# An antibody Fv against a Ferroglobus response regulator receiver protein

How can a binder cover greasy side chains without stranding the charges beside them? That is the problem posed by the response regulator receiver protein from Ferroglobus, where a partly hydrophobic helix borders a strongly acidic loop. All structures and changes in binding described here are computed, not measured.

Target sequence: MGLKVLVVEDDPVVREILKTILKDHFVIEADNGEEAVKLYKYHKPDVVLMDIVLPDKDRIQATEEILKEDENAVIIGITAFAAAKKEAMLKAGAKEVIEKPLNRTKILEAIERYAKAK

Starting design: VH: EVQLVESGGALVQPGRSLRLSCAASGFNISESFMHWVRQAPGKGLEWVSGIAPSGSIYGYADSVKGRFTISRDNAKNSLYLQVNSLRAEDTALYYCVKIDYKIEGDNLQLTPGSYWGQGTLVTVSS VL: DIVMTQFPLSLPVTPGEPASISCRSSQSLVNILGFTRLDWYLQKPGQSPQLLIYLASNRASGVPDRFSGSGSGTDFTLKISRVEAEDVGVYYCMQSLRRVTFGQGTRLEIK

The predicted pose of the binder on its target:
Amino acid sequence: MGLKVLVVEDDPVVREILKTILKDHFVIEADNGEEAVKLYKYHKPDVVLMDIVLPDKDRIQATEEILKEDENAVIIGITAFAAAKKEAMLKAGAKEVIEKPLNRTKILEAIERYAKAK
Amino acid sequence: EVQLVESGGALVQPGRSLRLSCAASGFNISESFMHWVRQAPGKGLEWVSGIAPSGSIYGYADSVKGRFTISRDNAKNSLYLQVNSLRAEDTALYYCVKIDYKIEGDNLQLTPGSYWGQGTLVTVSS
Amino acid sequence: DIVMTQFPLSLPVTPGEPASISCRSSQSLVNILGFTRLDWYLQKPGQSPQLLIYLASNRASGVPDRFSGSGSGTDFTLKISRVEAEDVGVYYCMQSLRRVTFGQGTRLEIK
Repeated sequence: MGLKVLVVEDDPVVREILKTILKDHFVIEADNGEEAVKLYKYHKPDVVLMDIVLPDKDRIQATEEILKEDENAVIIGITAFAAAKKEAMLKAGAKEVIEKPLNRTKILEAIERYAKAK
Repeated sequence: EVQLVESGGALVQPGRSLRLSCAASGFNISESFMHWVRQAPGKGLEWVSGIAPSGSIYGYADSVKGRFTISRDNAKNSLYLQVNSLRAEDTALYYCVKIDYKIEGDNLQLTPGSYWGQGTLVTVSS
Repeated sequence: DIVMTQFPLSLPVTPGEPASISCRSSQSLVNILGFTRLDWYLQKPGQSPQLLIYLASNRASGVPDRFSGSGSGTDFTLKISRVEAEDVGVYYCMQSLRRVTFGQGTRLEIK
């Protein structure tokens, strides 16, 4: 089996889509930033996929808290919105932010790109 | 063919409990988003609870939180709703609902399927 | 908690005439994939609800093309270009972005 991936996404349909893409990995699910921080501490996942929805304070705070706990955490942002939210997540410490349109290749390549750097 | 058959509804006194069942056929319940939706006589639709393919529970409507429990048995291909501490306002037809999304193509196109049972009636009366 | 508000709640129509039903959500229904998590259902008398429109604007299988959905974000409209007697029933909008919430329903009746 592959990597441990923490998926932070409040839409359960999107979570199921991401789990299908990540079928060769171990997926841990969170539907908010607070839960994500707790699950990160417990499971120590190899990668975090963090959706960036509005309001984005929850996700930015979770990113900052995870990186305070583990400075080597690999956090990849996913956003449907304009570059301004991408910049805030990158400033918070995300390794990359994937923008729409999402597809299988973008998500898998980002995970593989950063899993070796950790 | 997708079929959903609800059972377990009855006429009961306030404070009693029931277990509602939904027998599914034509698909694997473990691969589907499943919900309970109720409709009081002459009233609109009210979502009660749902369970994702992973087994994660979406939560409960505030009106039933703490009293109702959704569950499923994948081996029996069945969805359940344990309804405790029943009140007059819980009088309703309880639907079992399957909502799927078939994911197609490299761009993750969604095609929904929506299937409703005929419902099972719960009447709470003193 | 996403609140769904329908207007009107009662809609008497003359056969052959157009009808329009509005639905508003208390917050945007657009998910990270760009889909609008808004569906329309019709409950005909004595029947279970059936899906008409999914993801704001797509007709479900078998739904006549006189039905159309539009809107994005928080404001949505279901239109029937020419009402027929078989269209009688209660129309519900439903959001599925966060849990599930139905509008109050719009009862469409023939005058």

The binder's heavy and light chains are marked HC and LC, each numbered sequentially. Residues without a chain label belong to the target. Each candidate is made from the incumbent, the best design so far, and compared with it.

## The acidic loop and its hydrophobic border

The edit under evaluation is N to K at LC position 31, in CDR1, and the result is a looser predicted binder than the incumbent. The asparagine hydrogen-bonds to D11 and rests against V14. Lysine might seem suited to this acidic neighbourhood, but the candidate yields no reliable structure to explain the decline.

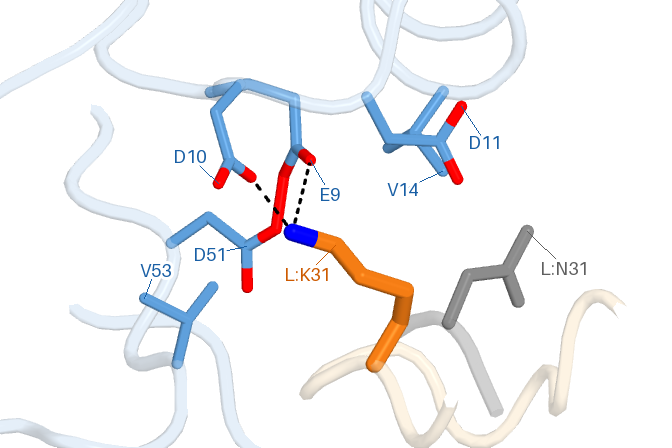
N to K at LC position 31 is shown near D10, D11 and V14, with the old side chain gray, the new one orange and target residues blue. These views use one predicted model apiece and draw its polar contacts as dashes; the text counts only contacts that most of the models share.

Once Y to H at HC position 58 and L to K at LC position 33 are introduced, predicted binding becomes much weaker. The CDR2 tyrosine lies against P12, and the CDR1 leucine against V14, I17 and L102. A charge among those nonpolar residues is plausibly costly, but the new pose is uncertain and neither edit is isolated.

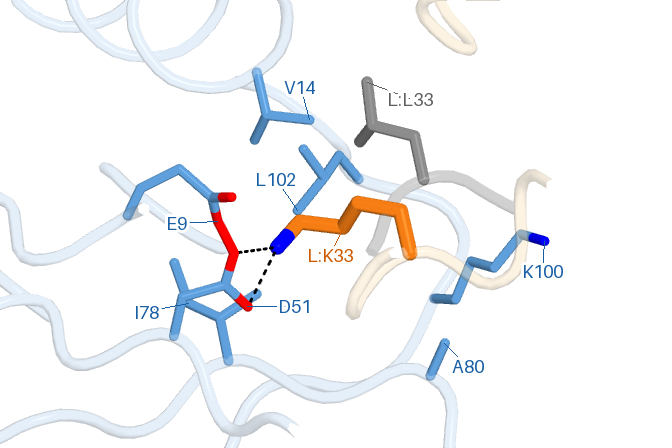
L to K at LC position 33 is shown near V14, I78 and L102.

With F to R at HC position 33 and I to N at LC position 32, the candidate likely ranks far below the incumbent as a binder. The CDR1 phenylalanine covers V13 and E16, while the isoleucine reaches V14, D51 and I78. No dependable pose emerges, though trading both hydrophobic groups for polar ones probably sacrifices packing.

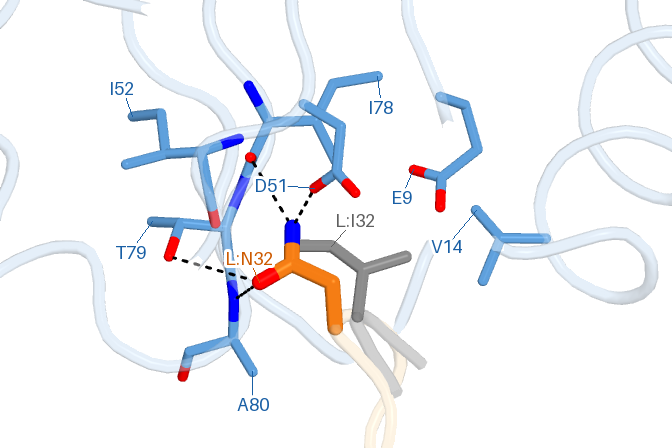
I to N at LC position 32 is shown near V14, D51 and I78.

It is L to Y at LC position 97, in CDR3, that is evaluated next, and the result is a tighter predicted binder. Leucine only grazes D11, whereas tyrosine packs against D10 and hydrogen-bonds to it, apparently supplying both reach and a donor for the carboxylate. Elsewhere, HC S54 and HC S56 gain hydrogen bonds to K19, and HC S56 also to E29. This candidate becomes the incumbent.

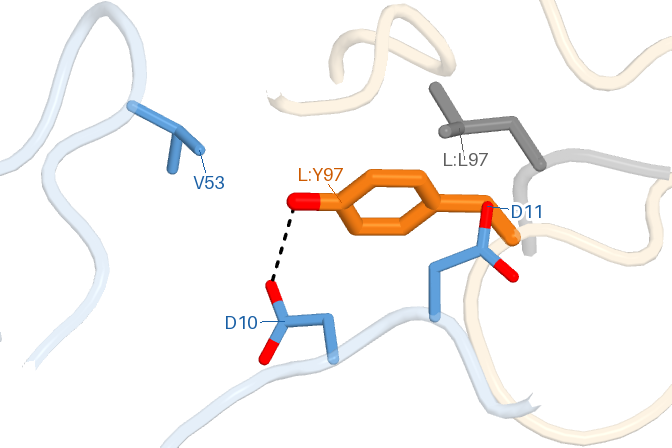
L to Y at LC position 97 is shown beside D10, D11 and V53.

Once R to M is introduced at LC position 37, in CDR1, the binder is predicted to weaken. Arginine forms a salt bridge with D11. Methionine keeps the packing on V13 but offers the carboxylate no partner, a likely cause of the decline. The HC serines also lose their bonds to K19.

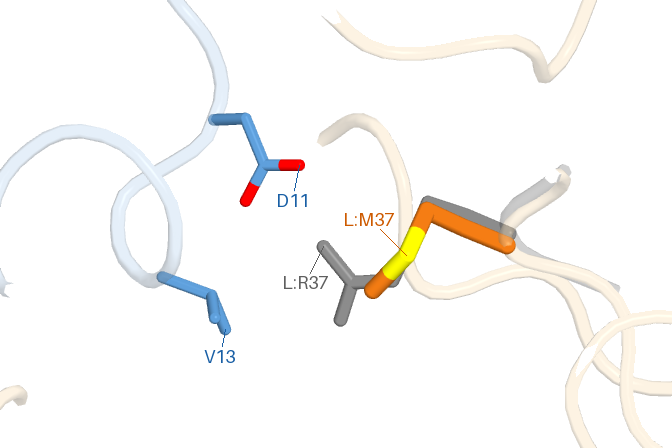
R to M at LC position 37 is shown beside D11 and V13, with the old binder overlaid on the new pose.

## The helix face and the neighbouring strands

With A to V at HC position 52, in CDR2, and I to M at LC position 32, the candidate likely ranks above the incumbent as a binder. Valine, like alanine, sits against E16. Methionine gives up V14, keeps D51 and I78, and adds E9, L49 and L102, along with a backbone hydrogen bond to E9. Its flexible, unbranched chain seems to reach further toward the strands, though the credit cannot be divided. Both edits are kept.

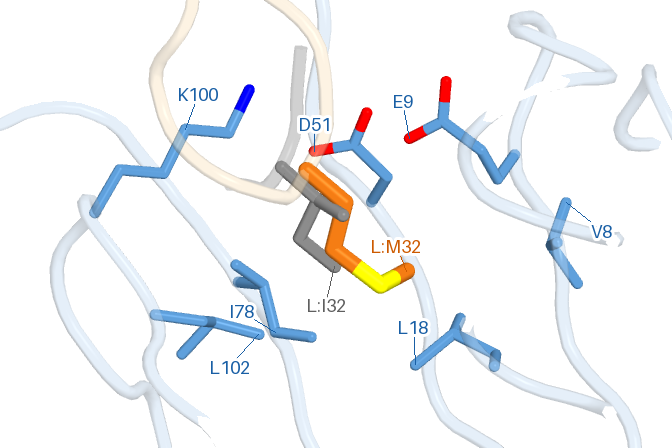
I to M at LC position 32 is shown among E9, D51, I78 and L102, with the old binder overlaid on the new pose.

The next candidate combines V to Y at HC position 52 with Q to T at LC position 27, N to K at LC position 31 and L to F at LC position 33, and it is a far looser predicted binder. The pose shifts. The tyrosine lies on D10 and D31 instead of E16, the threonine loses glutamine's faint contacts, and HC S54 loses its hydrogen bonds. The lysine does form a salt bridge with D11, and the phenylalanine finds a hydrophobic patch including I17, L18 and L102. Attractive local contacts apparently need not compensate for a displaced interface.

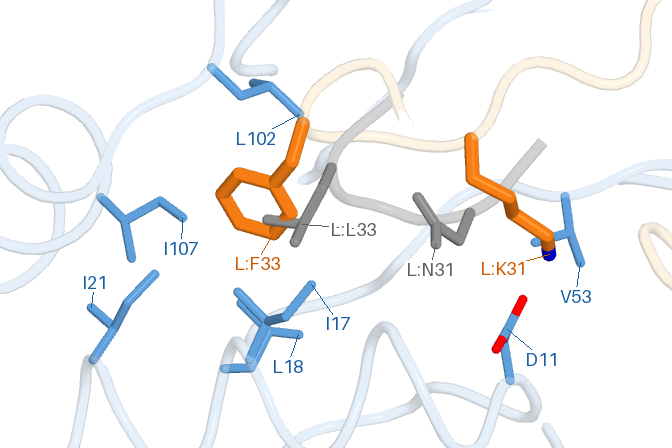
L to F at LC position 33 and N to K at LC position 31 are shown near D11, I17, L18 and L102.

Once V to K at HC position 52 is introduced alone, predicted binding becomes weaker. Valine's packing on E16 is lost, and the lysine ends up near R15, where like charges presumably repel. HC P53 and HC S54 also lose their hold on E16.

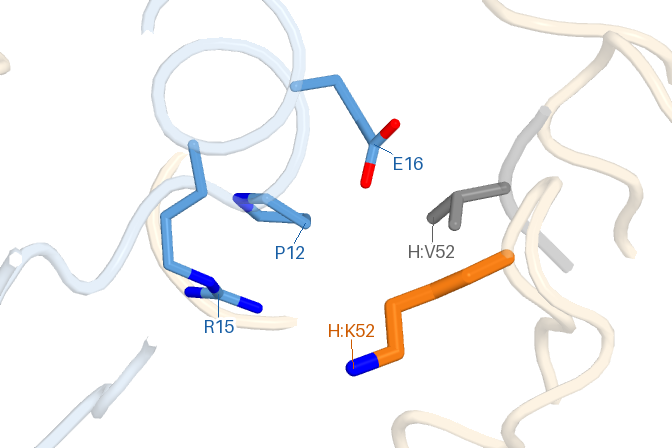
V to K at HC position 52 is shown beside P12, R15 and E16.

With V to R at HC position 52 and L to V at LC position 33, the candidate likely ranks far below the incumbent as a binder. Arginine forms salt bridges with D10 and D31, but the pose moves and HC F33 leaves V13 and E16. The new LC valine touches I17 where leucine touched V14. Every large residue tried at HC position 52 abandons E16, suggesting that space there is limited.

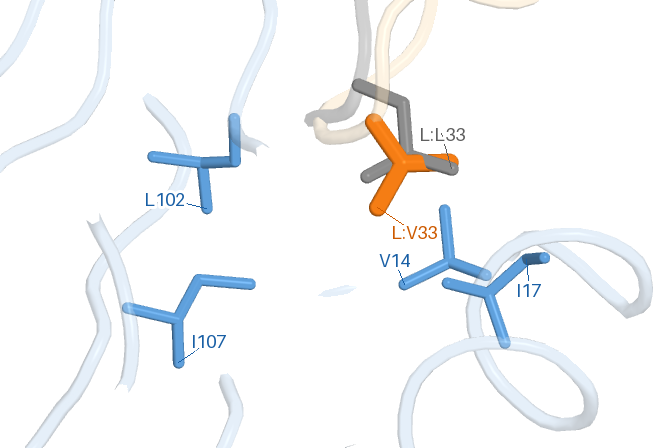
L to V at LC position 33 is shown near V14, I17 and L102.

## Polar partners and contacts around the rim

Under evaluation now are S to K at HC position 54 and R to H at LC position 37, and the result is predicted to bind about as tightly as the incumbent. Lysine forfeits the CDR2 serine's hydrogen bonds to E16 and K19. Histidine replaces the D11 salt bridge with a hydrogen bond and packs on V13. A neutral donor may therefore suffice at D11, although the edits could offset each other. Neither is kept.

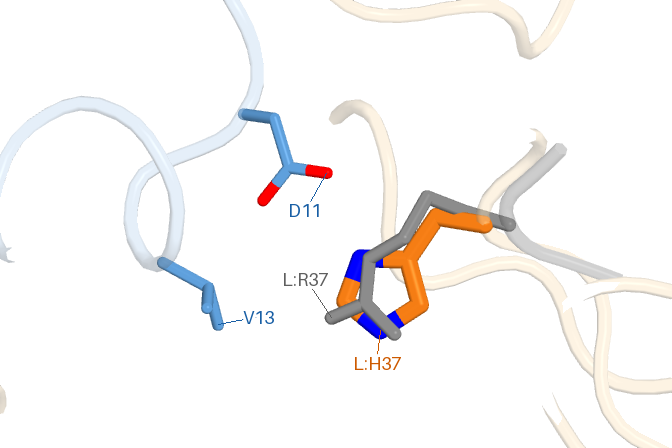
R to H at LC position 37 is shown beside D11 and V13.

Once I to W is introduced at HC position 57, in CDR2, the binder is predicted to tighten. Isoleucine makes no lasting contact, whereas tryptophan takes over P12 from HC Y58. A broad aromatic ring is a plausible partner for proline, and HC S56 also regains bonds to K19 and E29 that had lapsed. This candidate becomes the incumbent.

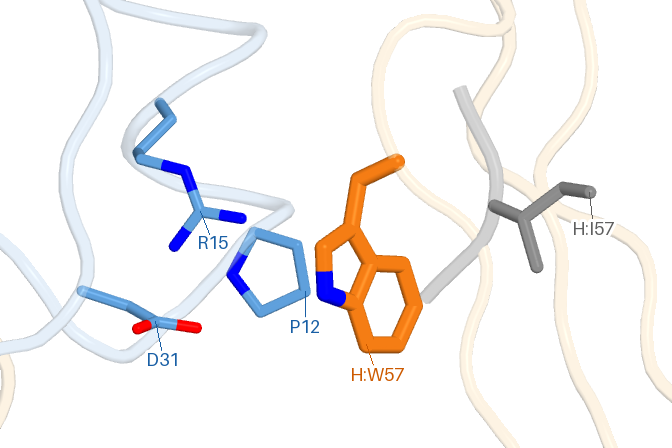
I to W at HC position 57 is shown near P12, R15 and D31.

With S to E at HC position 56 and D to G at HC position 106, the candidate likely ranks below the incumbent as a binder. Glutamate loses serine's bonds to K19 and E29. The CDR3 aspartate hydrogen-bonds to N103, T105 and the R104 backbone, while glycine merely brushes R104. Either loss could account for the result.

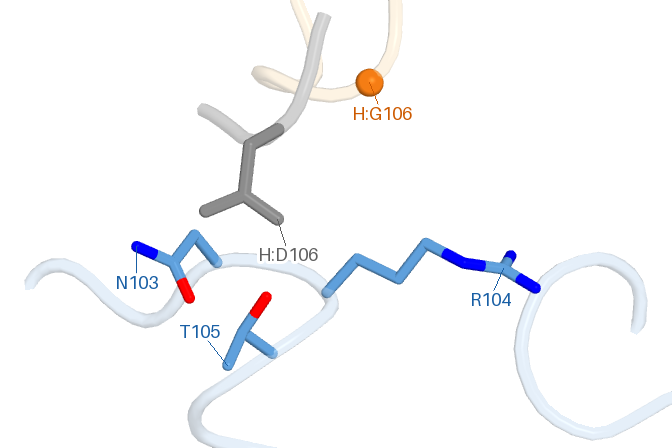
D to G at HC position 106 is shown beside N103, R104 and T105.

Here the edits are F to Y at HC position 33, I to V at HC position 103, Q to T at HC position 109 and A to V at LC position 56, and the result is a tighter predicted binder. Tyrosine preserves the packing on V13 and E16, and HC V103, in CDR3, stays on I17. The other two positions make no sustained target contact before or after. HC V52 gains P12, but the contacts do little to explain the improvement. All four edits are kept.

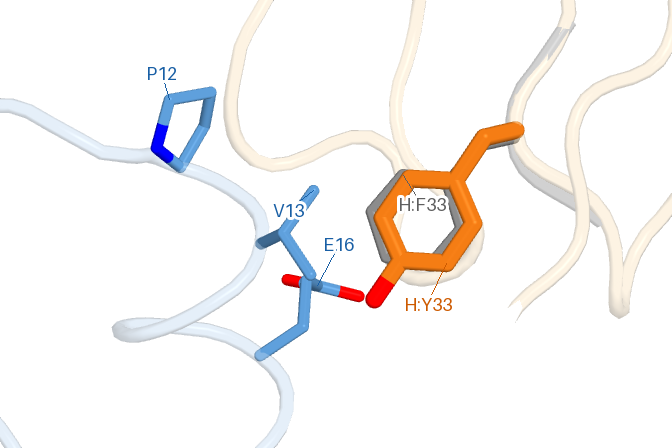
F to Y at HC position 33 is shown beside P12, V13 and E16.

Once S to L at HC position 56 and Y to N at HC position 101 are introduced, predicted binding becomes weaker. Leucine cannot reproduce serine's bonds to K19 and E29, and scarcely reaches K19. Asparagine still touches V13 from CDR3, with less surface to offer than tyrosine. Both replacements of HC S56 accompany a decline, which suggests that its hydroxyl matters, though neither is tested alone.

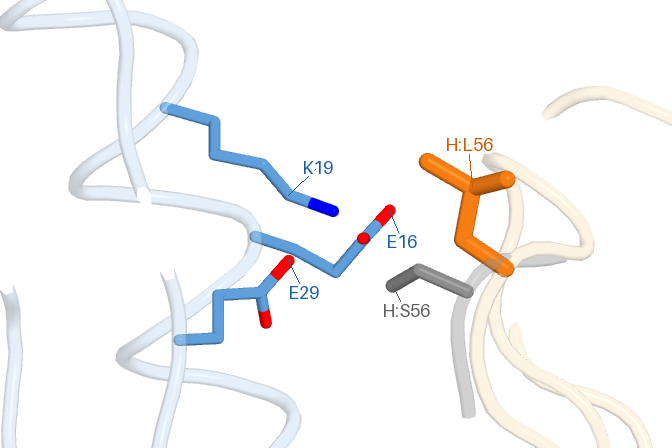
S to L at HC position 56 is shown near E16, K19 and E29.

With Y to F at HC position 33, V to A at HC position 52, G to S at HC position 113 and M to I at LC position 32, the candidate likely ranks far below the incumbent as a binder. Phenylalanine keeps its predecessor's contacts and adds P12, alanine loses P12, and HC position 113 stays clear of the target. Isoleucine returns to V14 and relinquishes L49 and L102. Reduced reach there is a plausible contributor, but no edit can be singled out.

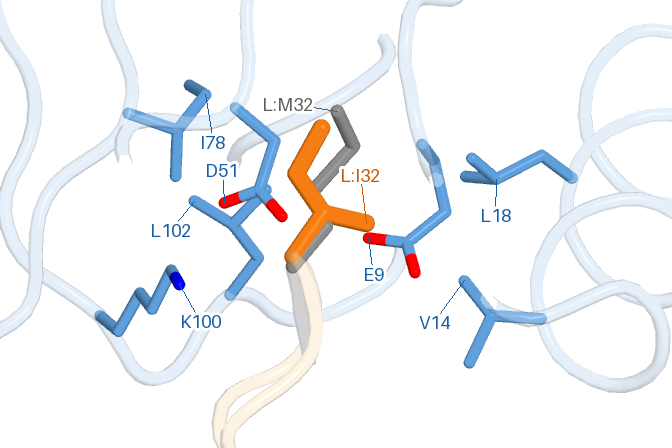
M to I at LC position 32 is shown among V14, D51, I78 and L102.

## What the target asks of a binder

The best design overall is the incumbent, with Y33, V52, W57, V103 and T109 in the HC and M32, V56 and Y97 in the LC. It is predicted to bind far better than the starting design, through a confidently modelled interface.

Final design: VH: EVQLVESGGALVQPGRSLRLSCAASGFNISESYMHWVRQAPGKGLEWVSGIVPSGSWYGYADSVKGRFTISRDNAKNSLYLQVNSLRAEDTALYYCVKIDYKVEGDNLTLTPGSYWGQGTLVTVSS VL: DIVMTQFPLSLPVTPGEPASISCRSSQSLVNMLGFTRLDWYLQKPGQSPQLLIYLVSNRASGVPDRFSGSGSGTDFTLKISRVEAEDVGVYYCMQSYRRVTFGQGTRLEIK

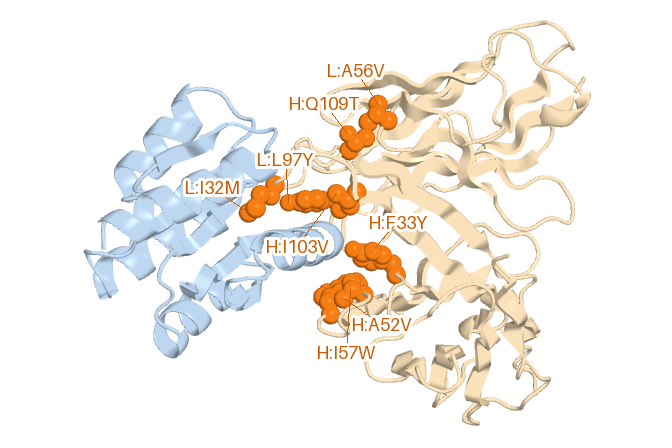
The final complex is shown with the target pale blue, the binder pale orange and side chains that differ from the start as orange spheres.

The predictions favor hydrophobic packing bordered by well-placed polar groups. LC M32 reaches L49, I78 and L102, while LC L33 covers V14 and I17. Aromatic rings at HC positions 33, 57 and 101 cover P12 and V13, and a compact valine at HC position 52 fits against E16. The acidic loop suits hydrogen-bond donors: LC Y97 for D10, and LC N31 and LC R37 for D11. HC S56 pairs with K19 and E29, and HC D106 with the stretch from N103 to T105.

The predictions disfavor large residues at HC position 52, lysine at LC position 31 and a nonpolar residue at LC position 37. Less certainly, they argue against polar replacements at LC positions 32 and 33 and against giving up HC S56 or HC D106. Despite the site's acidity, added positive charge brings no predicted gain in any candidate, even where new salt bridges form.